# Substitutions in a minibinder against a Clostridium FMN reductase-like protein

The target was an NADPH-dependent FMN reductase-like domain-containing protein from Clostridium.

Target sequence: MKLYKLILYIMEDIDLGKRILIINSSFRKKNTYNVLLQIGQLLKRNNFDFEVINLFDYKIENCLGCRKCVIDGECYLKDDMNYLMKKMIDSSGIILSSPIYVGTISGKLKTMVDRTCMWYHRPELAGKPTLFVATTDATGIKETKKCFENIAVEWGTQRAGFIARSSRNITSPVQERELSQFLKLLNEKKGYYKPSLIEINIFQVQKVLALKTNERDKLFWHDRGWLDKDYYYDCKMNLMKKIFSKAIFRLLYKKV

Starting binder sequence: MSRPEYFKELLRIVLEIARRMGFGRAAAREAAADAIELMRTFMGPDQDELEDEMRQILRDHLA

A model of the two together, with the target as the first chain:
Amino acid sequence: MKLYKLILYIMEDIDLGKRILIINSSFRKKNTYNVLLQIGQLLKRNNFDFEVINLFDYKIENCLGCRKCVIDGECYLKDDMNYLMKKMIDSSGIILSSPIYVGTISGKLKTMVDRTCMWYHRPELAGKPTLFVATTDATGIKETKKCFENIAVEWGTQRAGFIARSSRNITSPVQERELSQFLKLLNEKKGYYKPSLIEINIFQVQKVLALKTNERDKLFWHDRGWLDKDYYYDCKMNLMKKIFSKAIFRLLYKKV
Amino acid sequence: MSRPEYFKELLRIVLEIARRMGFGRAAAREAAADAIELMRTFMGPDQDELEDEMRQILRDHLA
Repeated sequence: MKLYKLILYIMEDIDLGKRILIINSSFRKKNTYNVLLQIGQLLKRNNFDFEVINLFDYKIENCLGCRKCVIDGECYLKDDMNYLMKKMIDSSGIILSSPIYVGTISGKLKTMVDRTCMWYHRPELAGKPTLFVATTDATGIKETKKCFENIAVEWGTQRAGFIARSSRNITSPVQERELSQFLKLLNEKKGYYKPSLIEINIFQVQKVLALKTNERDKLFWHDRGWLDKDYYYDCKMNLMKKIFSKAIFRLLYKKV
Repeated sequence: MSRPEYFKELLRIVLEIARRMGFGRAAAREAAADAIELMRTFMGPDQDELEDEMRQILRDHLA
């Protein structure tokens, strides 16, 4: 390898450094934001850069339900959502955070998530570690955790942990062990993640839809080498999960 | 195909594949438990009749 090619390779690797995207859906820079800053410091101690996106700084229109992002490949709303989606795609990992409002994630976060419906069909985030953070003065932790996990399943991301703080423990510092699953997934990519049967089922639904209903989606799936796979990547699937994955595909394929 | 029929047919296919690969009765029981858990996740908690039907599919397979 010539020296100048080695230098260019090193420079590209530095430019593509491991950067974690932290999405803050709270308006006030209080409990949620303070938890995220602590996480940011722990990430730096583990040799990850991070960027905080404060969602209230961006224009995110409500999804209109028109399906043009699925059908045409893009959303025509003129706002900051394309910029945010590119940031998420380019990151090495994602942290979604929300205060708990009325038993679930904030409306601002949900508005952003609603705009990602194309990612069900073309899962740009597949295999990306995603950590969830919630703060509350009251209840709703379990319900909010389920909401976050459903988002991860729809996106094909790795469920990489959940950090919660309530009025009872908001002063407790975030500890590095609370990030251990997230850090492990960021550092050890192959064979570590154990997908659930729900995640496997969604993968096969998405694959059948891509194969039979949309050429844009089929090309996306083809380019990633997923069309003949049991999941998005090589991961820890025992033989029974592989049997389920194949059975789901067989059943769905003849139905669509 | 209705959602109840989807889960019953899924179980039949899984059991068929497992038998052809030489898996025994313990694996068949585990597969049925997994299929029932998957069914309850998608369909909600009050599915005792469908669960009974799926358990009958297992019993018929093991007979």

All structures and outcomes described here were predicted by computation, and none was measured.

## Round 1: p.Tyr6Trp + p.Leu10Tyr

The pair p.Tyr6Trp + p.Leu10Tyr was computed to be unfavorable against the starting design, which remained the current lead. In binder helix 1, Tyr6 had hydrogen-bonded to target Asn201 and lain against Leu251 and Leu252, while binder Leu10 had met target Phe244, Ala247 and Ile248. The variant could not be placed reliably. The larger rings may have crowded this surface, though neither was tested alone.

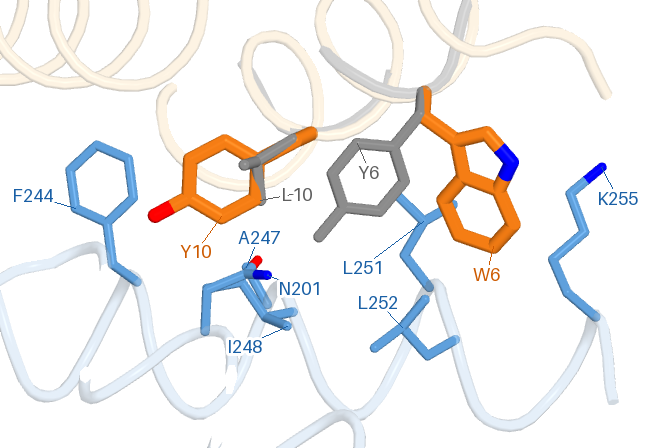
The p.Tyr6Trp + p.Leu10Tyr variant laid onto the earlier pose near target Asn201, Phe244 and Leu251, with old side chains gray, new ones orange and target residues blue. The close-ups each come from a single predicted structure, whose polar contacts are dashed; a bond that most other predictions lack is treated as absent in the text.

## Round 2: p.Ile13Glu + p.Ala18Leu + p.Ala35Leu + p.Thr41Glu

Together, p.Ile13Glu + p.Ala18Leu + p.Ala35Leu + p.Thr41Glu were computed to be unfavorable. Binder position 13 exchanged nonpolar contact with target Ala247 and Leu251 for salt bridges to Arg250 and Lys254. Binder Leu18 reached target Met240, and binder Leu35 stayed on target Phe244. However, binder Glu41 only grazed target Ile198, where threonine had packed, and binder Val14 and Phe23 lost target Ile243. The lost packing may have outweighed the new charge pairs.

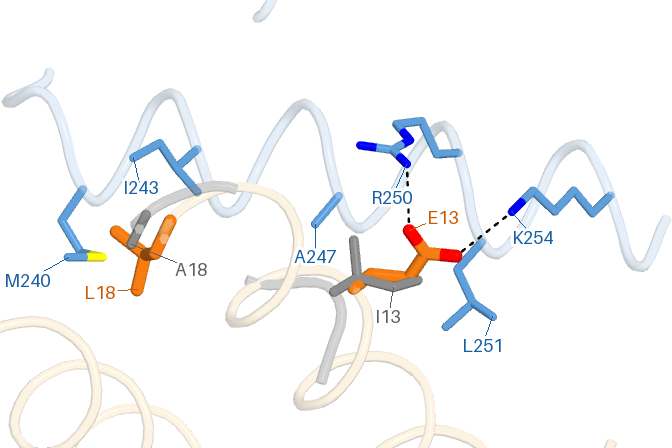
Binder p.Ile13Glu and p.Ala18Leu with target Met240, Arg250, Leu251 and Lys254.

## Round 3: p.Ala35Leu + p.Phe42Tyr

The combination p.Ala35Leu + p.Phe42Tyr was computed to be strongly unfavorable, leaving no dependable binding pose. In binder helix 2, Ala35 had faced target Phe244, and binder Phe42 had rested on target Ile198 and Asn201. Since Leu35 had been accommodated in round 2, the added hydroxyl at position 42 was a plausible contributor, although the backgrounds differed.

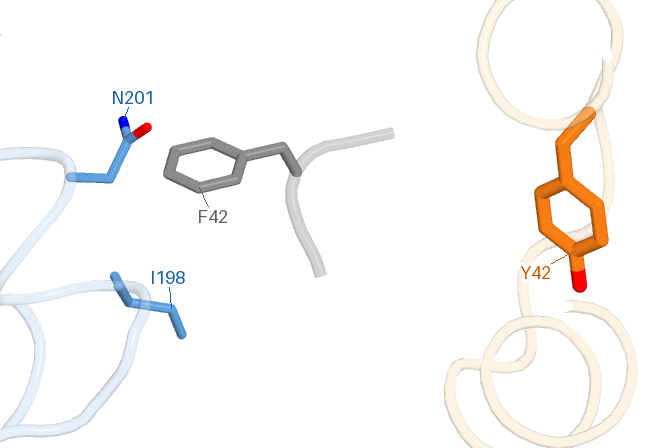
Binder p.Phe42Tyr overlaid on the earlier pose beside target Ile198 and Asn201.

## Round 4: p.Ala35Val

On its own, p.Ala35Val was computed to be strongly unfavorable. The alanine methyl group had sat against target Phe244, and with valine the binder's placement became uncertain. Valine branches close to the backbone and suits helices less well than alanine or leucine, so its shape may have mattered more than its size.

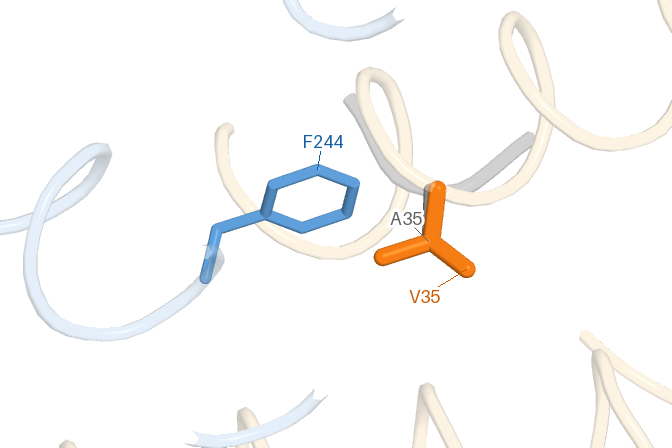
Binder p.Ala35Val next to target Phe244.

## Round 5: p.Tyr6Thr

The single substitution p.Tyr6Thr was computed to be highly unfavorable, and no reliable complex emerged. Threonine retained a hydroxyl but was probably too short to offer it to target Asn201. It also lacked the ring that had covered target Leu251 and Leu252, a reminder that a shared functional group does not make two residues interchangeable.

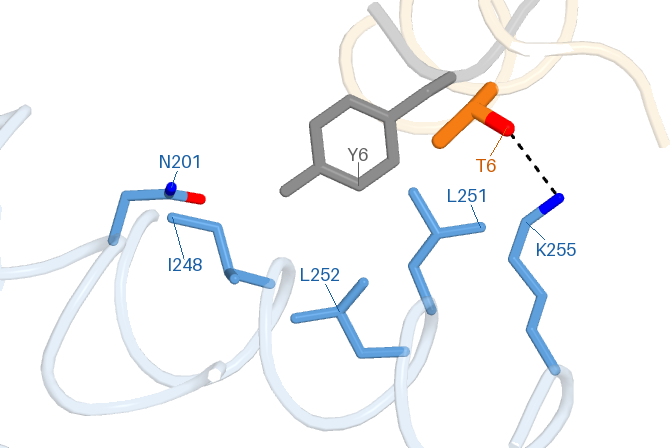
Binder p.Tyr6Thr with target Asn201, Leu251 and Leu252.

## Round 6: p.Arg3Gln + p.Ala18Thr

The pair p.Arg3Gln + p.Ala18Thr was computed to be favorable and became the current lead. Binder position 3 made no lasting target contact with either residue. Binder Thr18 reached target Ile243, which alanine had not. Elsewhere, binder Glu30 gained target Met240, binder Phe23 lost target Ile243, and binder Arg20 approached the similarly charged target Arg250. Better filling at position 18 could explain the gain, but the two substitutions were not separated.

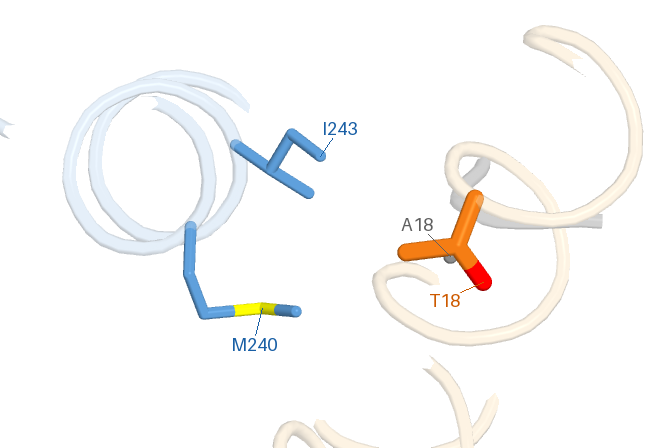
Binder p.Ala18Thr near target Met240 and Ile243.

## Round 7: p.Glu9Lys + p.Ile13His

Against the new lead, p.Glu9Lys + p.Ile13His was computed to be strongly unfavorable. Binder Glu9 had leaned on target Leu251, and binder Ile13 on target Ala247, Arg250 and Leu251. The variant had no trustworthy pose. A polar imidazole may have suited this patch poorly, and lysine may have been repelled by the basic residues along the target helix.

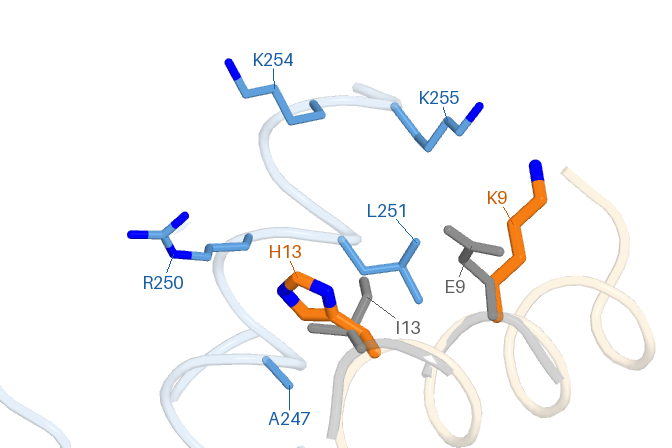
Binder p.Glu9Lys + p.Ile13His with target Ala247, Arg250, Leu251 and Lys254.

## Round 8: p.Tyr6Ala + p.Glu16Ile + p.Ile17His + p.Phe42Leu

A strongly unfavorable outcome was computed for p.Tyr6Ala + p.Glu16Ile + p.Ile17His + p.Phe42Leu, with the binding geometry unresolved. The set removed the binder's Tyr6 ring and the Glu16 carboxylate that had paired with target Arg250. It also replaced binder Ile17, which had touched target Ile243 and Ala247, and binder Phe42, beside target Asn201. Round 5 suggested that losing the tyrosine might have been enough.

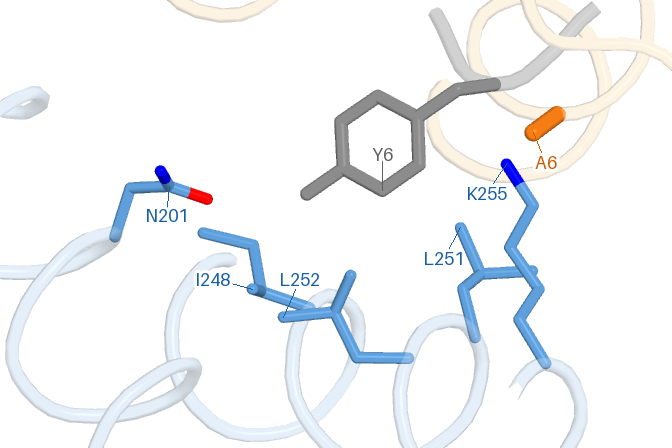
Binder p.Tyr6Ala with target Asn201, Leu251 and Leu252.

## Round 9: p.Ile17Asp

By itself, p.Ile17Asp was computed to be strongly favorable, and it was carried forward. In binder helix 1, isoleucine had packed against target Ile243 and Ala247. Aspartate instead formed a salt bridge with target Arg250, which binder Glu16 gave up, while binder Leu38 gained contact with target Asn201.

The arginine thus changed partners. A short carboxylate at position 17 may have met it with better geometry than the more flexible glutamate next door, enough to repay the lost hydrophobic contact.

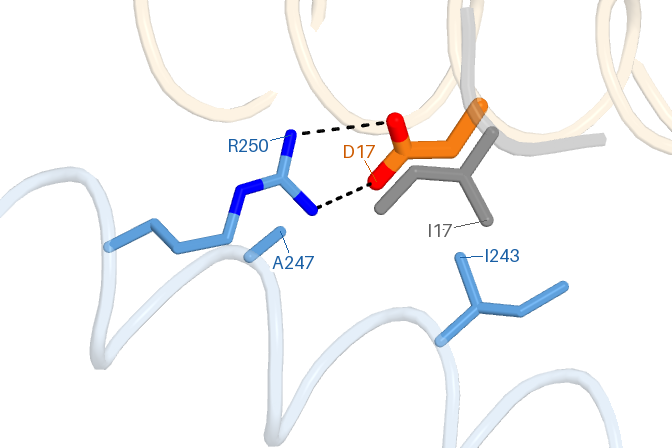
Binder p.Ile17Asp with target Ile243, Ala247 and Arg250.

## Round 10: p.Thr18Leu + p.Phe42Val + p.Asp48Pro + p.Asp52Arg

The set p.Thr18Leu + p.Phe42Val + p.Asp48Pro + p.Asp52Arg was computed to be favorable, and all four entered the current lead. Binder Thr18 had by then touched target Met240 and Ile243, whereas leucine kept only Met240. Binder Phe42 had covered target Ile198, Asn201 and Ile202, but valine merely brushed Ile198. Positions 48 and 52, in binder helix 3, had no stable target contact before or after. The contacts did not explain the gain.

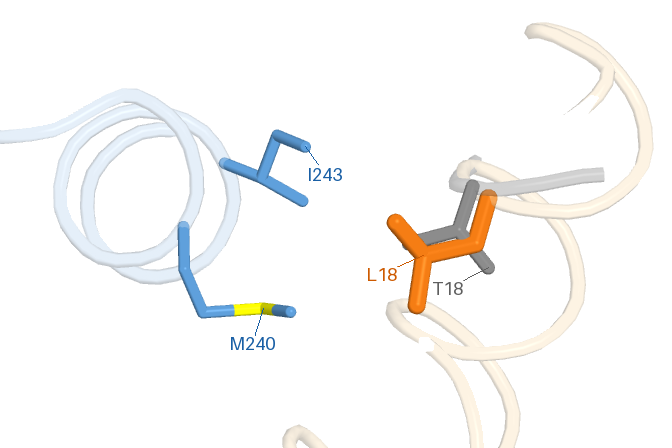
Binder p.Thr18Leu beside target Met240 and Ile243.

## Round 11: p.Leu38Ile

The isomer swap p.Leu38Ile was computed to be unfavorable and was not kept. In binder helix 2, both residues contacted target Leu197 and Ile198, but isoleucine exchanged target Asn201 for Phe244. Moving the branch toward the backbone preserved hydrophobicity, so the cost probably lay in fit or helix preference.

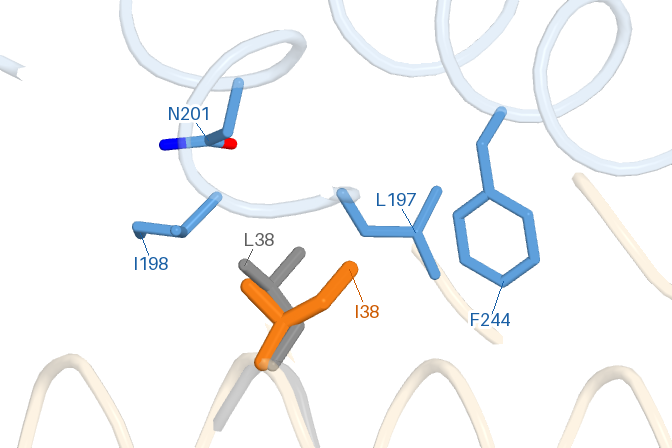
Binder p.Leu38Ile among target Leu197, Ile198, Asn201 and Phe244.

## Round 12: p.Tyr6Ser + p.Ala31Lys

For p.Tyr6Ser + p.Ala31Lys, the computed effect was highly unfavorable, and no credible pose remained. Serine, like threonine, lacked the reach and ring of binder Tyr6. Binder Ala31 had nestled against target Met240, where a long, charged lysine could have added a further penalty.

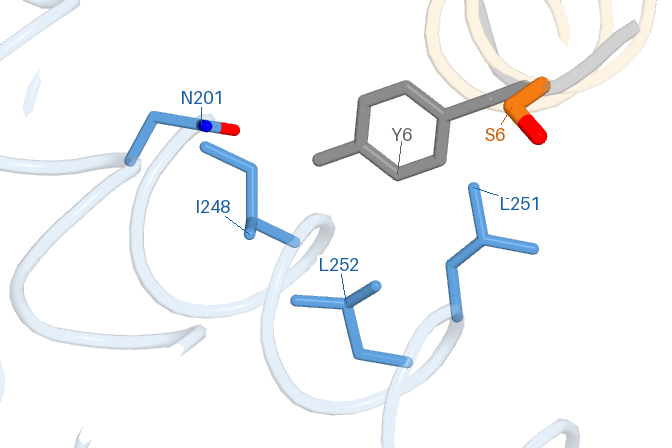
Binder p.Tyr6Ser laid onto the earlier pose near target Asn201, Leu251 and Leu252.

## Round 13: p.Tyr6Arg + p.Val14Glu

Introducing p.Tyr6Arg + p.Val14Glu was computed to be strongly unfavorable, with no convincing placement on the target. Binder Val14 had contacted target Phe244, and binder Tyr6 had spanned target Asn201, Leu251 and Leu252. Both substitutions put charge on largely nonpolar surface, where shedding water was probably costly.

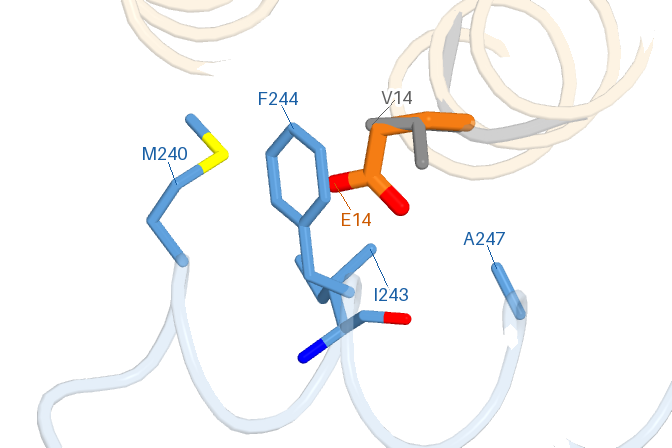
Binder p.Val14Glu overlaid on the earlier pose with target Met240, Ile243, Phe244 and Ala247.

## Round 14: p.Leu18Ile + p.Met21Arg + p.Gly24Ser + p.Asp34Ala

Collectively, p.Leu18Ile + p.Met21Arg + p.Gly24Ser + p.Asp34Ala were computed to be unfavorable. Binder Ile18 retained target Met240, and binder loop position 24 still made no steady contact. Binder Arg21 kept target Ile243 but lost Leu239, while binder Ala34 kept target Phe244 but lost Leu197. Binder Val14 and Asp17 picked up target Ile243, and the salt bridge to target Arg250 disappeared. Either that loss or the reduced coverage of the target leucines could have been responsible.

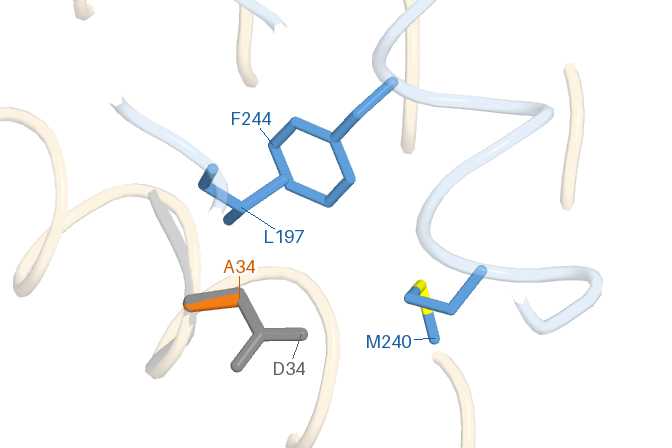
Binder p.Asp34Ala with target Leu197, Met240 and Phe244.

## Round 15: p.Leu10Ala + p.Ala35Arg

The pair p.Leu10Ala + p.Ala35Arg was computed to be strongly unfavorable, and the complex could not be modelled with confidence. Both original binder residues had touched target Phe244, from different helices. Alanine at position 10 probably left a gap over target Ala247 and Ile248, while arginine brought bulk and charge to a site that had held a methyl group.

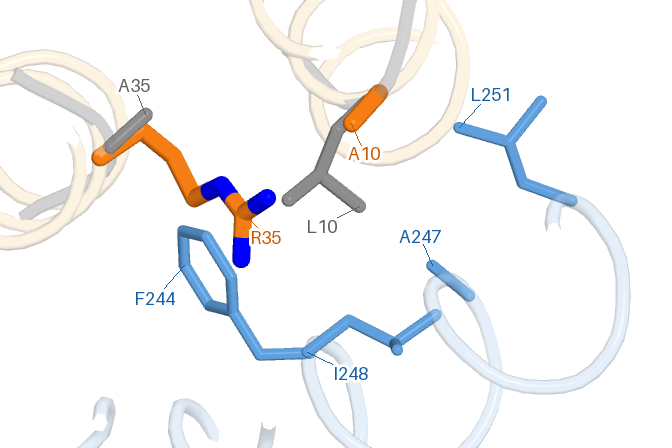
Binder p.Leu10Ala + p.Ala35Arg laid onto the earlier pose around target Phe244, Ala247 and Ile248.

## Round 16: p.Tyr6Gln + p.Phe23Tyr + p.Glu30His + p.Leu38Val

With p.Tyr6Gln + p.Phe23Tyr + p.Glu30His + p.Leu38Val, the outcome was computed to be highly unfavorable and the pose was uncertain. Binder Phe23 and Glu30 had met target Leu239 and Met240 respectively, and binder Leu38 had covered target Leu197, Ile198 and Asn201. Glutamine could hydrogen-bond but offered no aromatic face in place of binder Tyr6. That was a likely contributor, though not an isolated one.

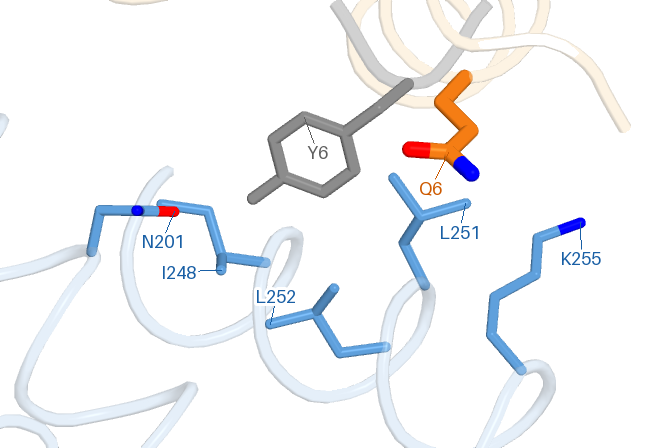
Binder p.Tyr6Gln with target Asn201, Leu251 and Leu252.

## Round 17: p.Tyr6Leu + p.Asp17Asn

The combination p.Tyr6Leu + p.Asp17Asn was computed to be strongly unfavorable, and the binder adopted a different pose. Binder Leu6 moved onto target Met240, Ile243 and Phe244. Binder Asn17, lacking the charge that had paired with target Arg250, hydrogen-bonded to target Asn201 and touched Leu252, both former partners of the tyrosine. The shift suggested that the original polar interactions had helped orient the binder on a hydrophobic surface.

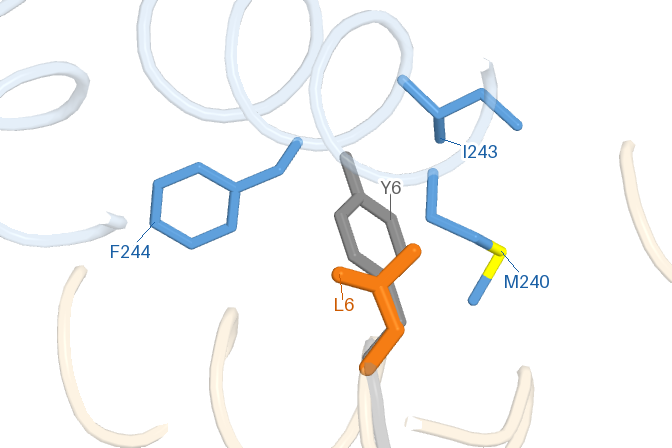
Binder p.Tyr6Leu near target Met240, Ile243 and Phe244, with the old binder laid onto the new pose.

## The resulting design

The best design overall came from round 10. It was computed to be far more favorable than the start, with a confidently predicted interface, and carried p.Arg3Gln + p.Ile17Asp + p.Ala18Leu + p.Phe42Val + p.Asp48Pro + p.Asp52Arg.

Final binder sequence: MSQPEYFKELLRIVLEDLRRMGFGRAAAREAAADAIELMRTVMGPDQPELEREMRQILRDHLA

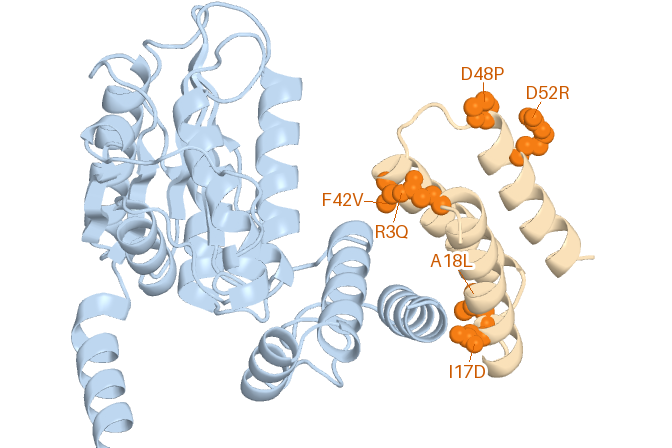
The whole final complex, with the target pale blue, the binder pale orange and side chains that differ from the start as orange spheres.

## What the predictions favored

The predictions favored a mostly hydrophobic binder face with two polar anchors. One was Tyr6, which combined a hydrogen bond to target Asn201 with packing against Leu251 and Leu252; every variant that replaced it fared worse. The other was binder Asp17, opposite target Arg250, the only gain traced to a single substitution.

Between the anchors, the binder's aliphatic Leu10, Ile13 and Val14 covered the target helix from Phe244 to Leu251. Binder Leu18, Met21 and Phe23 extended the interface over target Leu239, Met240 and Ile243. In helix 2, the preferred designs kept small Ala31 and Ala35 against target Met240 and Phe244, and binder Leu38 against target Leu197, Ile198 and Asn201. Binder position 42 did not require an aromatic ring.

The clearest things to avoid in the binder were losing Tyr6 and placing β-branched residues at position 35 or 38. Combined substitutions also argued, less directly, against resizing Leu10, neutralizing Asp17, or adding charge at positions 13, 14, 21, 31 and 35.